A nanobody against a DUF3617 family protein

The target was a DUF3617 family protein from Sphingomonadales, or possibly one domain of it: MAAAVAGTLLLAPAAAQSPSMAMLGTLQTGQWDIRYREGSAATRLCVRTGREFIQLKHGGAGACSRFVVEDAPGMVTVQYTCRGNGYGRTSIRRETPALVQIESQGIADGQPFALTAEARRTGACR

The starting nanobody, numbered sequentially along the chain, was: QVQLVETGGGLVQPGGSLRLSCAASGFNFSDSLMGWARQVPGKGLEWVSYILNGGLIYYQDSVKGRFTISRDNAKSTVYLQMNSLKPEDTAVYYCATLYFLRGGGGAKLSWGQGTQVTVSS

Structure prediction before any mutation:
Amino acid sequence: MAAAVAGTLLLAPAAAQSPSMAMLGTLQTGQWDIRYREGSAATRLCVRTGREFIQLKHGGAGACSRFVVEDAPGMVTVQYTCRGNGYGRTSIRRETPALVQIESQGIADGQPFALTAEARRTGACR
Amino acid sequence: QVQLVETGGGLVQPGGSLRLSCAASGFNFSDSLMGWARQVPGKGLEWVSYILNGGLIYYQDSVKGRFTISRDNAKSTVYLQMNSLKPEDTAVYYCATLYFLRGGGGAKLSWGQGTQVTVSS
């Protein structure tokens, strides 16, 4: 019988036990400047875990659940649902530990959104 | 070149049903947010429903429970099943897409030509 199937102990031992979104943990902590191609004003973000990039449109408020769609060394894709305020799907591609490219789209406040952003670490958080 | 072509509009009595279709081409349909907006006579454009793959669906409150959005990625087509139609649903319905441009060039919103839905006795 399937001791190796009970070994679906999360499918592959290393992969099943890996921290979700490990690439985000390789990003430098600190203040990051975020520039948007669609013309929105640039913003700043204090990054501690890298997960701060997931919900640029919705922010960190509210009860949003997350589901990891792709989790690779150079790219993660996460979809998230915020109760009462829509959803998003965000892809974060690492170019360097201090530079990422972000695409995110979904619904916020009943309105469709899409953003394309480049985020660069610029210093320590204030 | 992005093209969105709506079909399925028409005249229907209150309580009736219509099924709208939107055939899409010219972009990566499977990775794009697809949806429907409507232009009510004498008013602005309002969003009705959206769908993104992965089970992510939105309905405006006035249509929840009556309208169902779906997509067929193999046919690059999005659908809006409209049941229990009311006179206030009378509008031109537009298919819409938000899609990302190649090479990180940003995102673009594109519209179809629209299809008239009229709910009247």
């Amino acid at each position: 019988m399937a001791a190796a199937v009970a070994g679906t102990l999360l499918l592959a031992p290393a992969a099943a036990q890996s921290p979700s979104m490990a690439m985000l943990g390789t990003l430098q902590t600190g203040q990051w400047d975020i520039r948007y191609r669609e013309g929105s004003a640039a913003t700043r973000l204090c990054v501690r875990t890298g997960r701060e990039f997931i919900q640029l449109k919705h922010g960190g408020a509210g009860a949003c659940s997350r589901f990891v769609v792709e989790d690779a060394p150079g790219m993660v894709t996460v979809q998230y649902t915020c109760r009462g305020n829509g959803y998003g799907r965000t892809s974060i591609r690492r170019e360097t530990p201090a530079l990422v490219q972000i695409e995110s789209q979904g619904i916020a406040d009943g309105q469709p959104f899409a953003l394309t952003a480049e985020a660069r670490r610029t210093g320590a958080c204030r | 070149q992005v093209q969105l072509v709506e079909t399925g509009g028409g005249l229907v009595q209150p309580g009736g049903s219509l099924r709208l279709s939107c055939a899409a081409s010219g972009f990566n349909f499977s990775d794009s947010l697809m949806g429907w907006a409507r232009q009510v006579p004498g008013k602005g454009l309002e969003w009705v429903s959206y769908i993104l793959n992965g089970g992510l669906i939105y309905y405006q409150d006035s249509v929840k429970g009556r309208f169902t959005i779906s997509r067929d990625n193999a046919k690059s087509t999005v659908y809006l099943q409209m049941n229990s139609l009311k006179p206030e649903d009378t509008a031109v319905y537009y298919c819409a897409t938000l899609y990302f441009l190649r090479g990180g060039g940003g995102a673009k919103l594109s519209w179809g030509q629209g299809t008239q839905v009229t709910v009247s006795s």

All structures and outcomes here were predicted by computation, and none was measured.

1. The first swap was L98D in the binder's CDR3, and according to the prediction, this variant bound far worse than the starting design, our initial reference. L98 had rested against target P112, F113 and A114, with a backbone hydrogen bond to target Q105. With aspartate, no reliable binding pose emerged, probably because burying a charge against that largely nonpolar patch is costly.

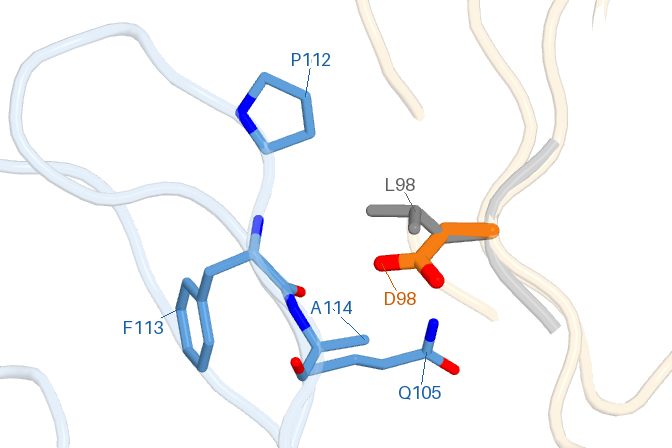
L98D laid onto the earlier design's pose, with the old side chain in gray, the new one in orange, and target Q105, P112, F113 and A114 in blue. Dashes in these pictures mark polar contacts in a single prediction; some don't hold up in repeat predictions, and the text doesn't count them.

2. Swapped into the reference, L33Y/G55R severely impaired predicted binding. L33 in CDR1 had nestled against target Y87 and P112, while G55 in CDR2 had no lasting contact. The variant could not be placed with confidence. A bulky tyrosine may have crowded the leucine's site, but this pair alone could not separate the two effects.

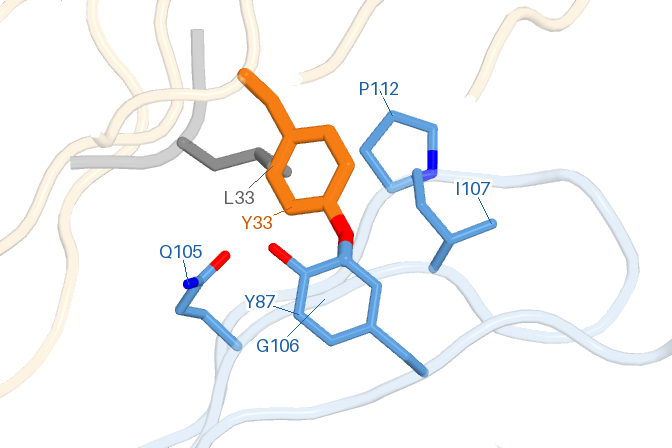
L33Y, shown with target Y87, Q105, G106, I107 and P112.

3. With L52I/L98F, the modelled binder appeared to bind far less tightly. L52 in CDR2 had lain against target Y87, R89 and Q105, and L98 against target P112, F113 and A114. No convincing complex formed, although both swaps were hydrophobic. That suggested shape mattered at one or both positions, since isoleucine branches closer to the backbone and phenylalanine is larger.

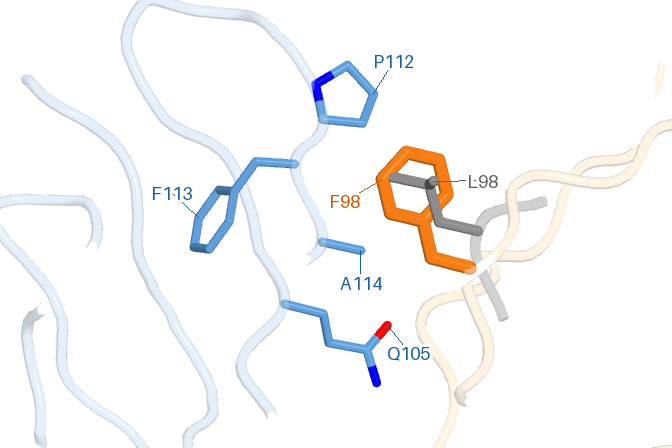
L98F beside target Q105, P112, F113 and A114.

4. According to the prediction, the CDR2 variant I51V/L52Q bound far worse than the reference. Binder I51 had only grazed target Y87, whereas L52 had sat against Y87, R89 and Q105. The variant's pose was uncertain. Putting a polar amide in place of the packed leucine seemed the likelier cause, though neither swap was tested alone.

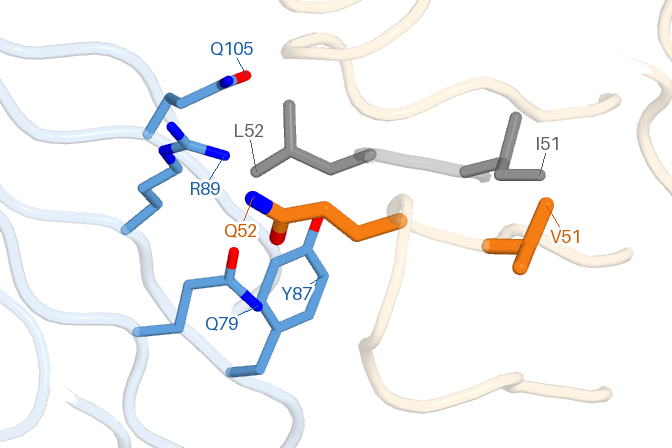
I51V/L52Q, shown with target Q79, Y87, R89 and Q105.

5. Introduced into CDR3, G104R did not appreciably alter predicted binding. The arginine kept the backbone hydrogen bond to target R37, leaned on target R37 and Q101, and formed a salt bridge with target E95. However, it also sat near the positive charges of target R37 and R93, and binder D31 lost its backbone bond to target R89. Gains and costs may have cancelled, and the swap was not kept.

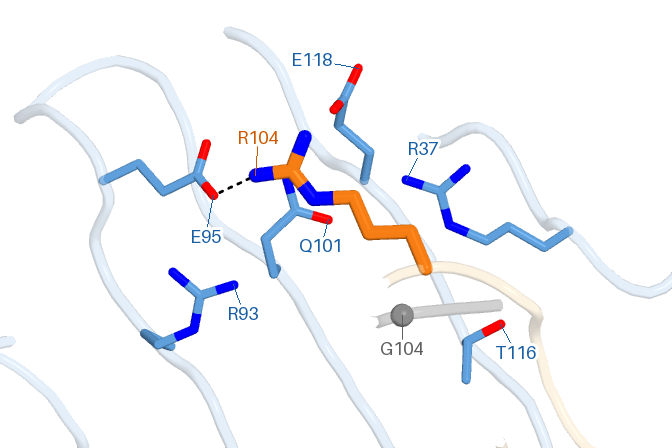
G104R among target R37, R93, E95, Q101, T116 and E118.

6. With D31S in CDR1, the binder appeared to bind about as tightly in the prediction. D31 had made a backbone hydrogen bond to target R89, while serine merely brushed target Q105. Framework residue W47 also lost its hydrogen bond to target Q111. Neither bond seemed essential, and the starting design remained the reference.

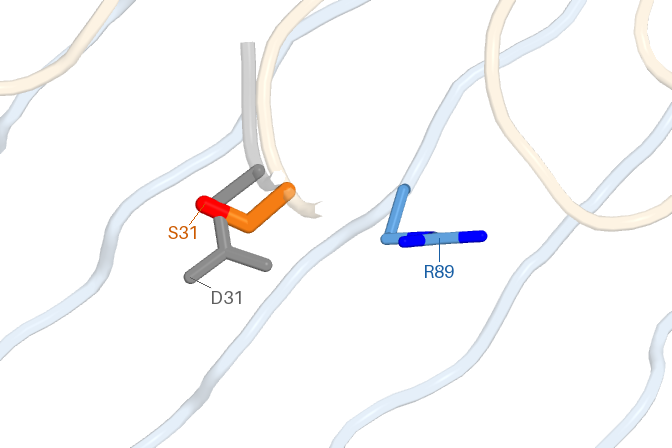
D31S, shown with target R89.

7. The D31Y/Y58N variant was predicted to bind better, and it became the reference. Y31 kept the backbone bond to target R89, lay against that residue, and added hydrogen bonds to target S91 and E103. In CDR2, N58 retained contact with target I107 but not G110. Elsewhere, binder Y50 gained a hydrogen bond to the target G110 backbone, while binder L33 lost its packing against Y87 and P112, and binder W47 its bond to Q111. Tyrosine's ring and hydroxyl plausibly suited the polar strand surface, but the gain belonged to the pair.

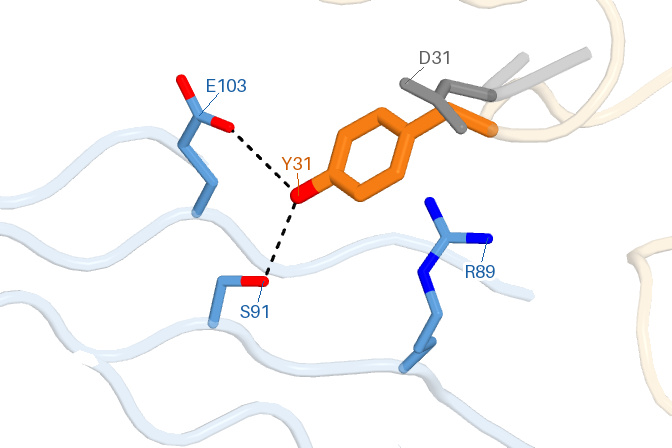
D31Y beside target R89, S91 and E103.

8. Swapped into the new reference, L56F/N58Y impaired predicted binding. In CDR2, F56 reproduced the leucine's packing against target Q79 and Y87 and its backbone bond to Y87. The restored Y58 touched target G110 in place of I107, and binder G54 lost its backbone bond to target Q79. The two larger rings may have shifted the loop, and neither was kept.

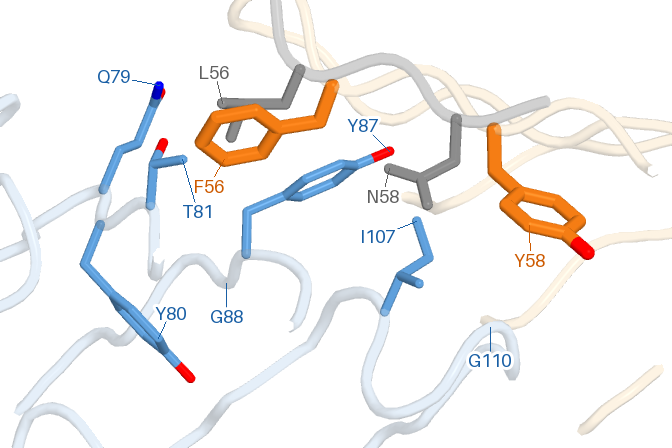
L56F/N58Y with nearby target residues, including Q79, Y87, I107 and G110.

9. With F100L in CDR3, the modelled binder appeared to hold the target far less tightly. F100 had covered target E103, S104, Q105 and A114, and the leucine variant found no dependable pose. Hydrophobicity alone was apparently insufficient, perhaps because a broad, flat ring spans these strands better than a smaller, branched side chain.

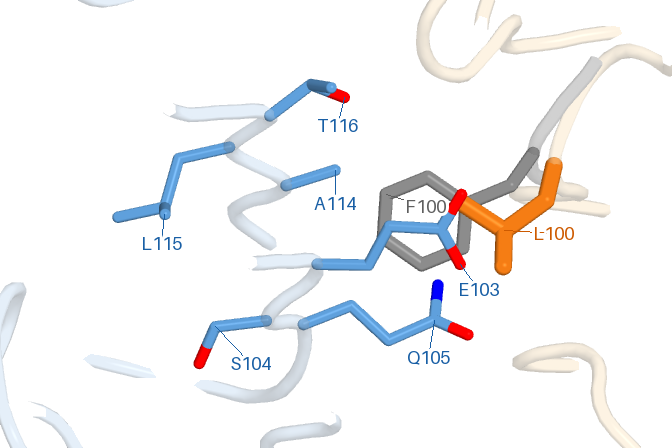
F100L laid onto the earlier design's pose, with target residues including E103, S104, Q105 and A114.

10. According to the prediction, the G106S variant bound far worse than the reference. Binder G106, in CDR3, had only skimmed target R37, E38 and T116, yet serine left the complex poorly defined. Such faint contacts did not explain the loss. The loop may have needed glycine's small size or unusual backbone freedom.

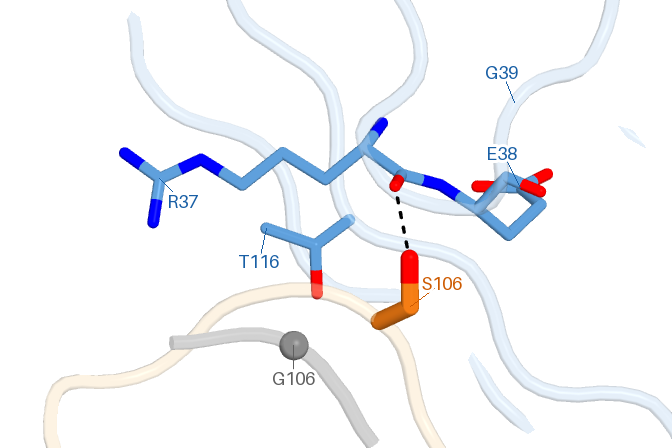
Binder swap G106S near target R37, E38, G39 and T116.

11. At the same binder position, G106R sharply impaired predicted binding. Arginine could in principle have paired with nearby target E38, but no trustworthy pose emerged. Both a small neutral side chain and a long charged one had now failed here, strengthening the inference that glycine itself mattered.

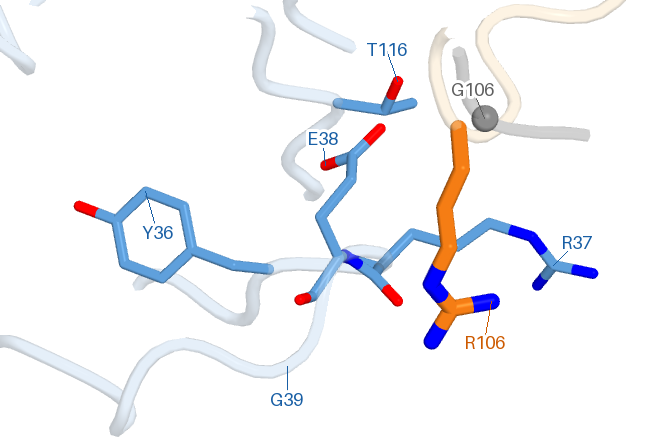
G106R laid onto the earlier design's pose, with target Y36, R37, E38, G39 and T116.

12. With Y50L in CDR2, the binder appeared to bind more tightly in the prediction, and this variant became the reference. Leucine preserved the packing against target I107 and P112 while giving up tyrosine's hydrogen bond to the target G110 backbone. No new contact accounted for the gain. A smaller, nonpolar residue may simply have fitted more easily against those two hydrophobic side chains.

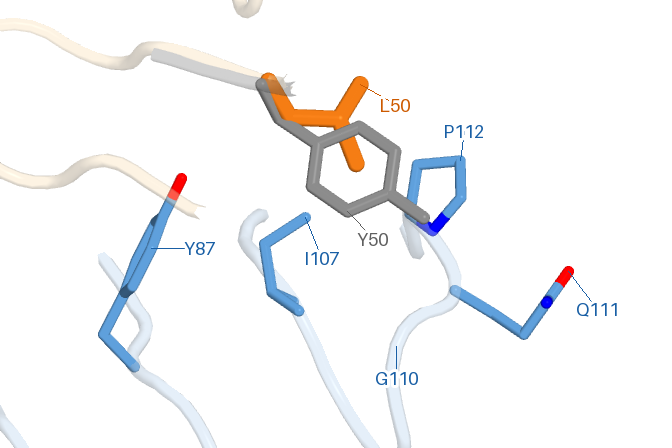
Y50L beside target Y87, I107, G110, Q111 and P112.

13. The L98Q/F100K variant was predicted to bind far worse than this reference. The original CDR3 residues had together covered the target strands around Q105 and A114, and their replacements gave no credible pose. An amide and a charged amine are costly to remove from water, which probably hurt here, though their separate shares were unknown.

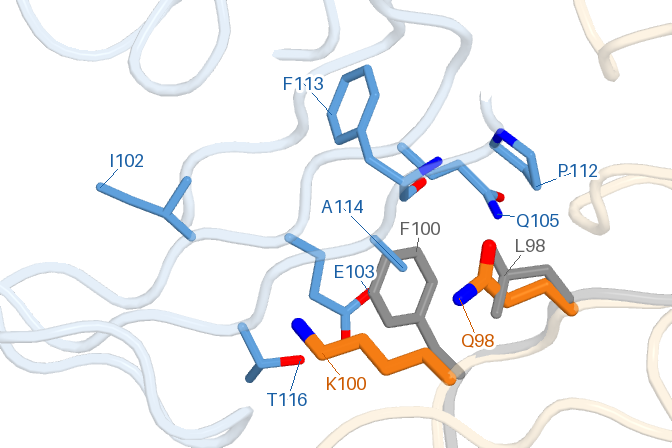
L98Q/F100K laid onto the earlier design's pose, with target residues including E103, Q105, P112, F113 and A114.

14. Swapped in alone, F100Q greatly impaired predicted binding. It removed the ring that had rested on target E103, S104, Q105 and A114, and the binder could no longer be positioned reliably. Neither nonpolar leucine nor polar glutamine had replaced phenylalanine successfully, pointing to a need for its size and flat shape.

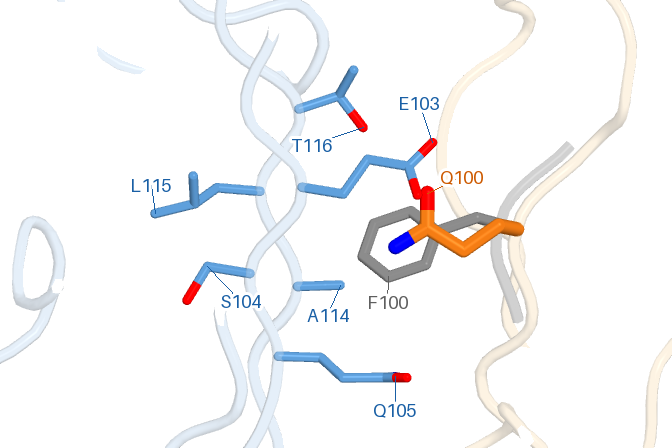
F100Q laid onto the earlier design's pose, with target residues including E103, S104, Q105 and A114.

15. With Y31I/I57V, the modelled binder appeared to bind less tightly. Y31 had lain against target R89 and hydrogen-bonded to S91 and E103, whereas isoleucine scarcely reached target R89 and Q105. In CDR2, V57 made a backbone bond to target Y87, which I57 had only grazed. Losing the tyrosine's interactions probably outweighed that addition, although the swaps were not separated.

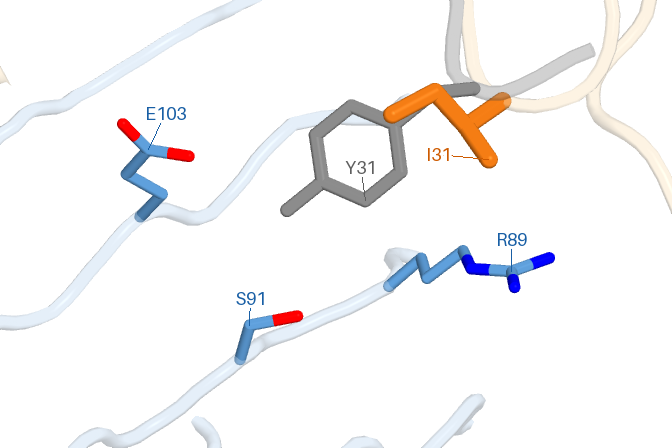
Y31I, shown with target R89, S91 and E103.

16. According to the prediction, the L52Y variant bound far worse than the reference. Tyrosine kept the leucine's contacts with target R89 and Q105 but lost Y87. Binder L33 and L98 gained packing against target Q105, while binder Y31 lost its hydrogen bonds to target S91 and E103. The larger ring seemed to rearrange its neighbours, so that a swap in CDR2 cost interactions in CDR1.

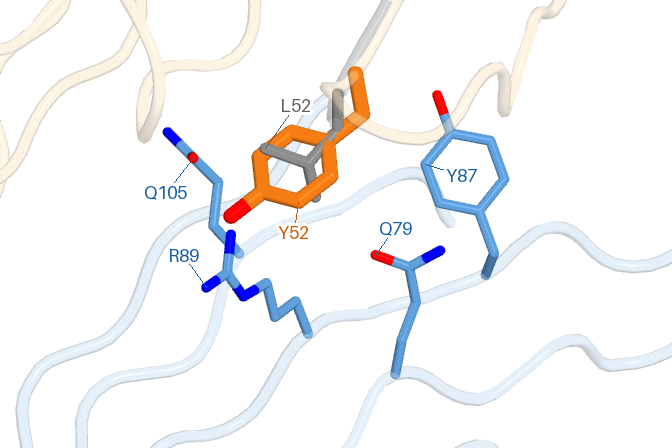
L52Y among target Q79, Y87, R89 and Q105.

17. Introduced into CDR1, L33I impaired predicted binding. In this reference L33 touched target P112, whereas isoleucine met target Q105 and G106. Binder Y31 gained a backbone bond to target Q105, and binder L52 gained contact with target G106 and I107. However, both lost their packing against target R89, and Y31 lost its bond to S91. The different branching may have drawn the loops away from R89, and the leucine stayed.

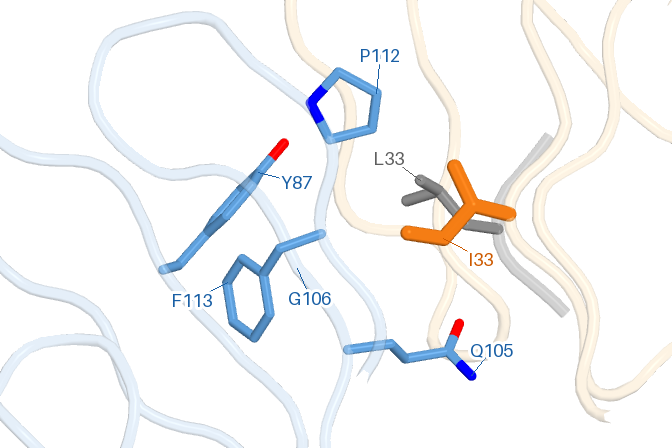
L33I beside target Y87, Q105, G106, P112 and F113.

18. With L50A/G55R in CDR2, the modelled binder appeared to bind more tightly, and both swaps were kept. L50 had packed against target I107 and P112, while alanine only brushed target Y87 and I107. R55 lightly touched target F67, where glycine had lacked any steady partner. Binder N53 gained a hydrogen bond to target Q79, and binder Y31 lost its bond to target E103. These contacts did not clearly explain the gain, and neither swap could claim it alone. The tolerance of R55 here did suggest that L33Y had been the trouble in variant 2, although the backgrounds differed.

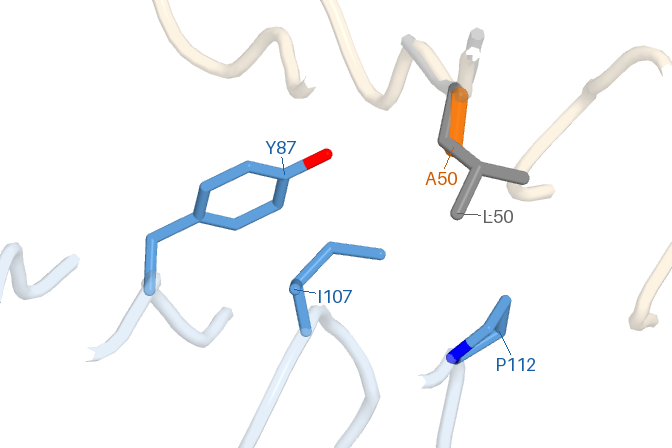
L50A, shown with target Y87, I107 and P112.

That last variant was the best overall. It carried D31Y/Y50A/G55R/Y58N relative to the start and was predicted to bind far better than the starting design, with a confidently modelled interface.

Its sequence was: QVQLVETGGGLVQPGGSLRLSCAASGFNFSYSLMGWARQVPGKGLEWVSAILNGRLINYQDSVKGRFTISRDNAKSTVYLQMNSLKPEDTAVYYCATLYFLRGGGGAKLSWGQGTQVTVSS

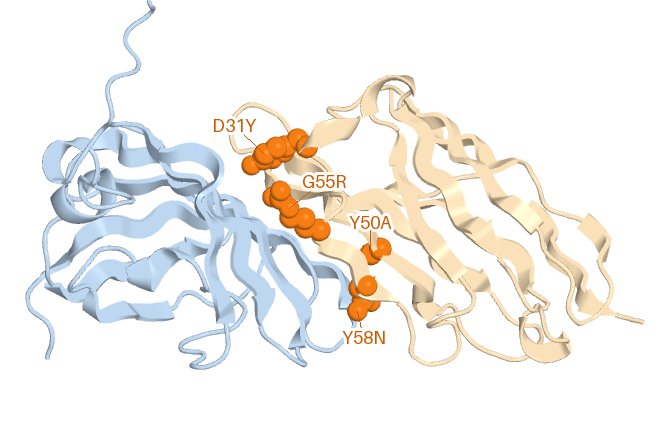
The whole final complex, with the target in pale blue, the binder in pale orange, and side chains that differ from the start as orange spheres.

Taken together, the predictions favored closely fitted hydrophobic side chains across the target's strands. Binder L98 covered target P112, F113 and A114, binder F100 covered target E103 to Q105 and A114, and binder L52 met target Y87, R89 and Q105. Every variant that changed one of these three fared far worse, whether the replacement was polar or hydrophobic. Leucine was also preferred at binder position 33 and, less certainly, at 56, against target Q79 and Y87. In CDR3, binder G104 and A107 made backbone bonds to target R37 and E38, and glycine seemed necessary at binder position 106, though not at 104.

Around that core, the predictions favored tyrosine at binder position 31, lying against target R89 and hydrogen-bonding to S91, and something smaller than tyrosine at binder position 50, near target I107. Binder Y31, N58, A50 and R55 all arrived in pairs, so their individual merits remained unsettled. The swaps to avoid were those that put charge or polarity into the hydrophobic core, changed the bulk or branching of its leucines, removed the ring at 100, or added a side chain at 106.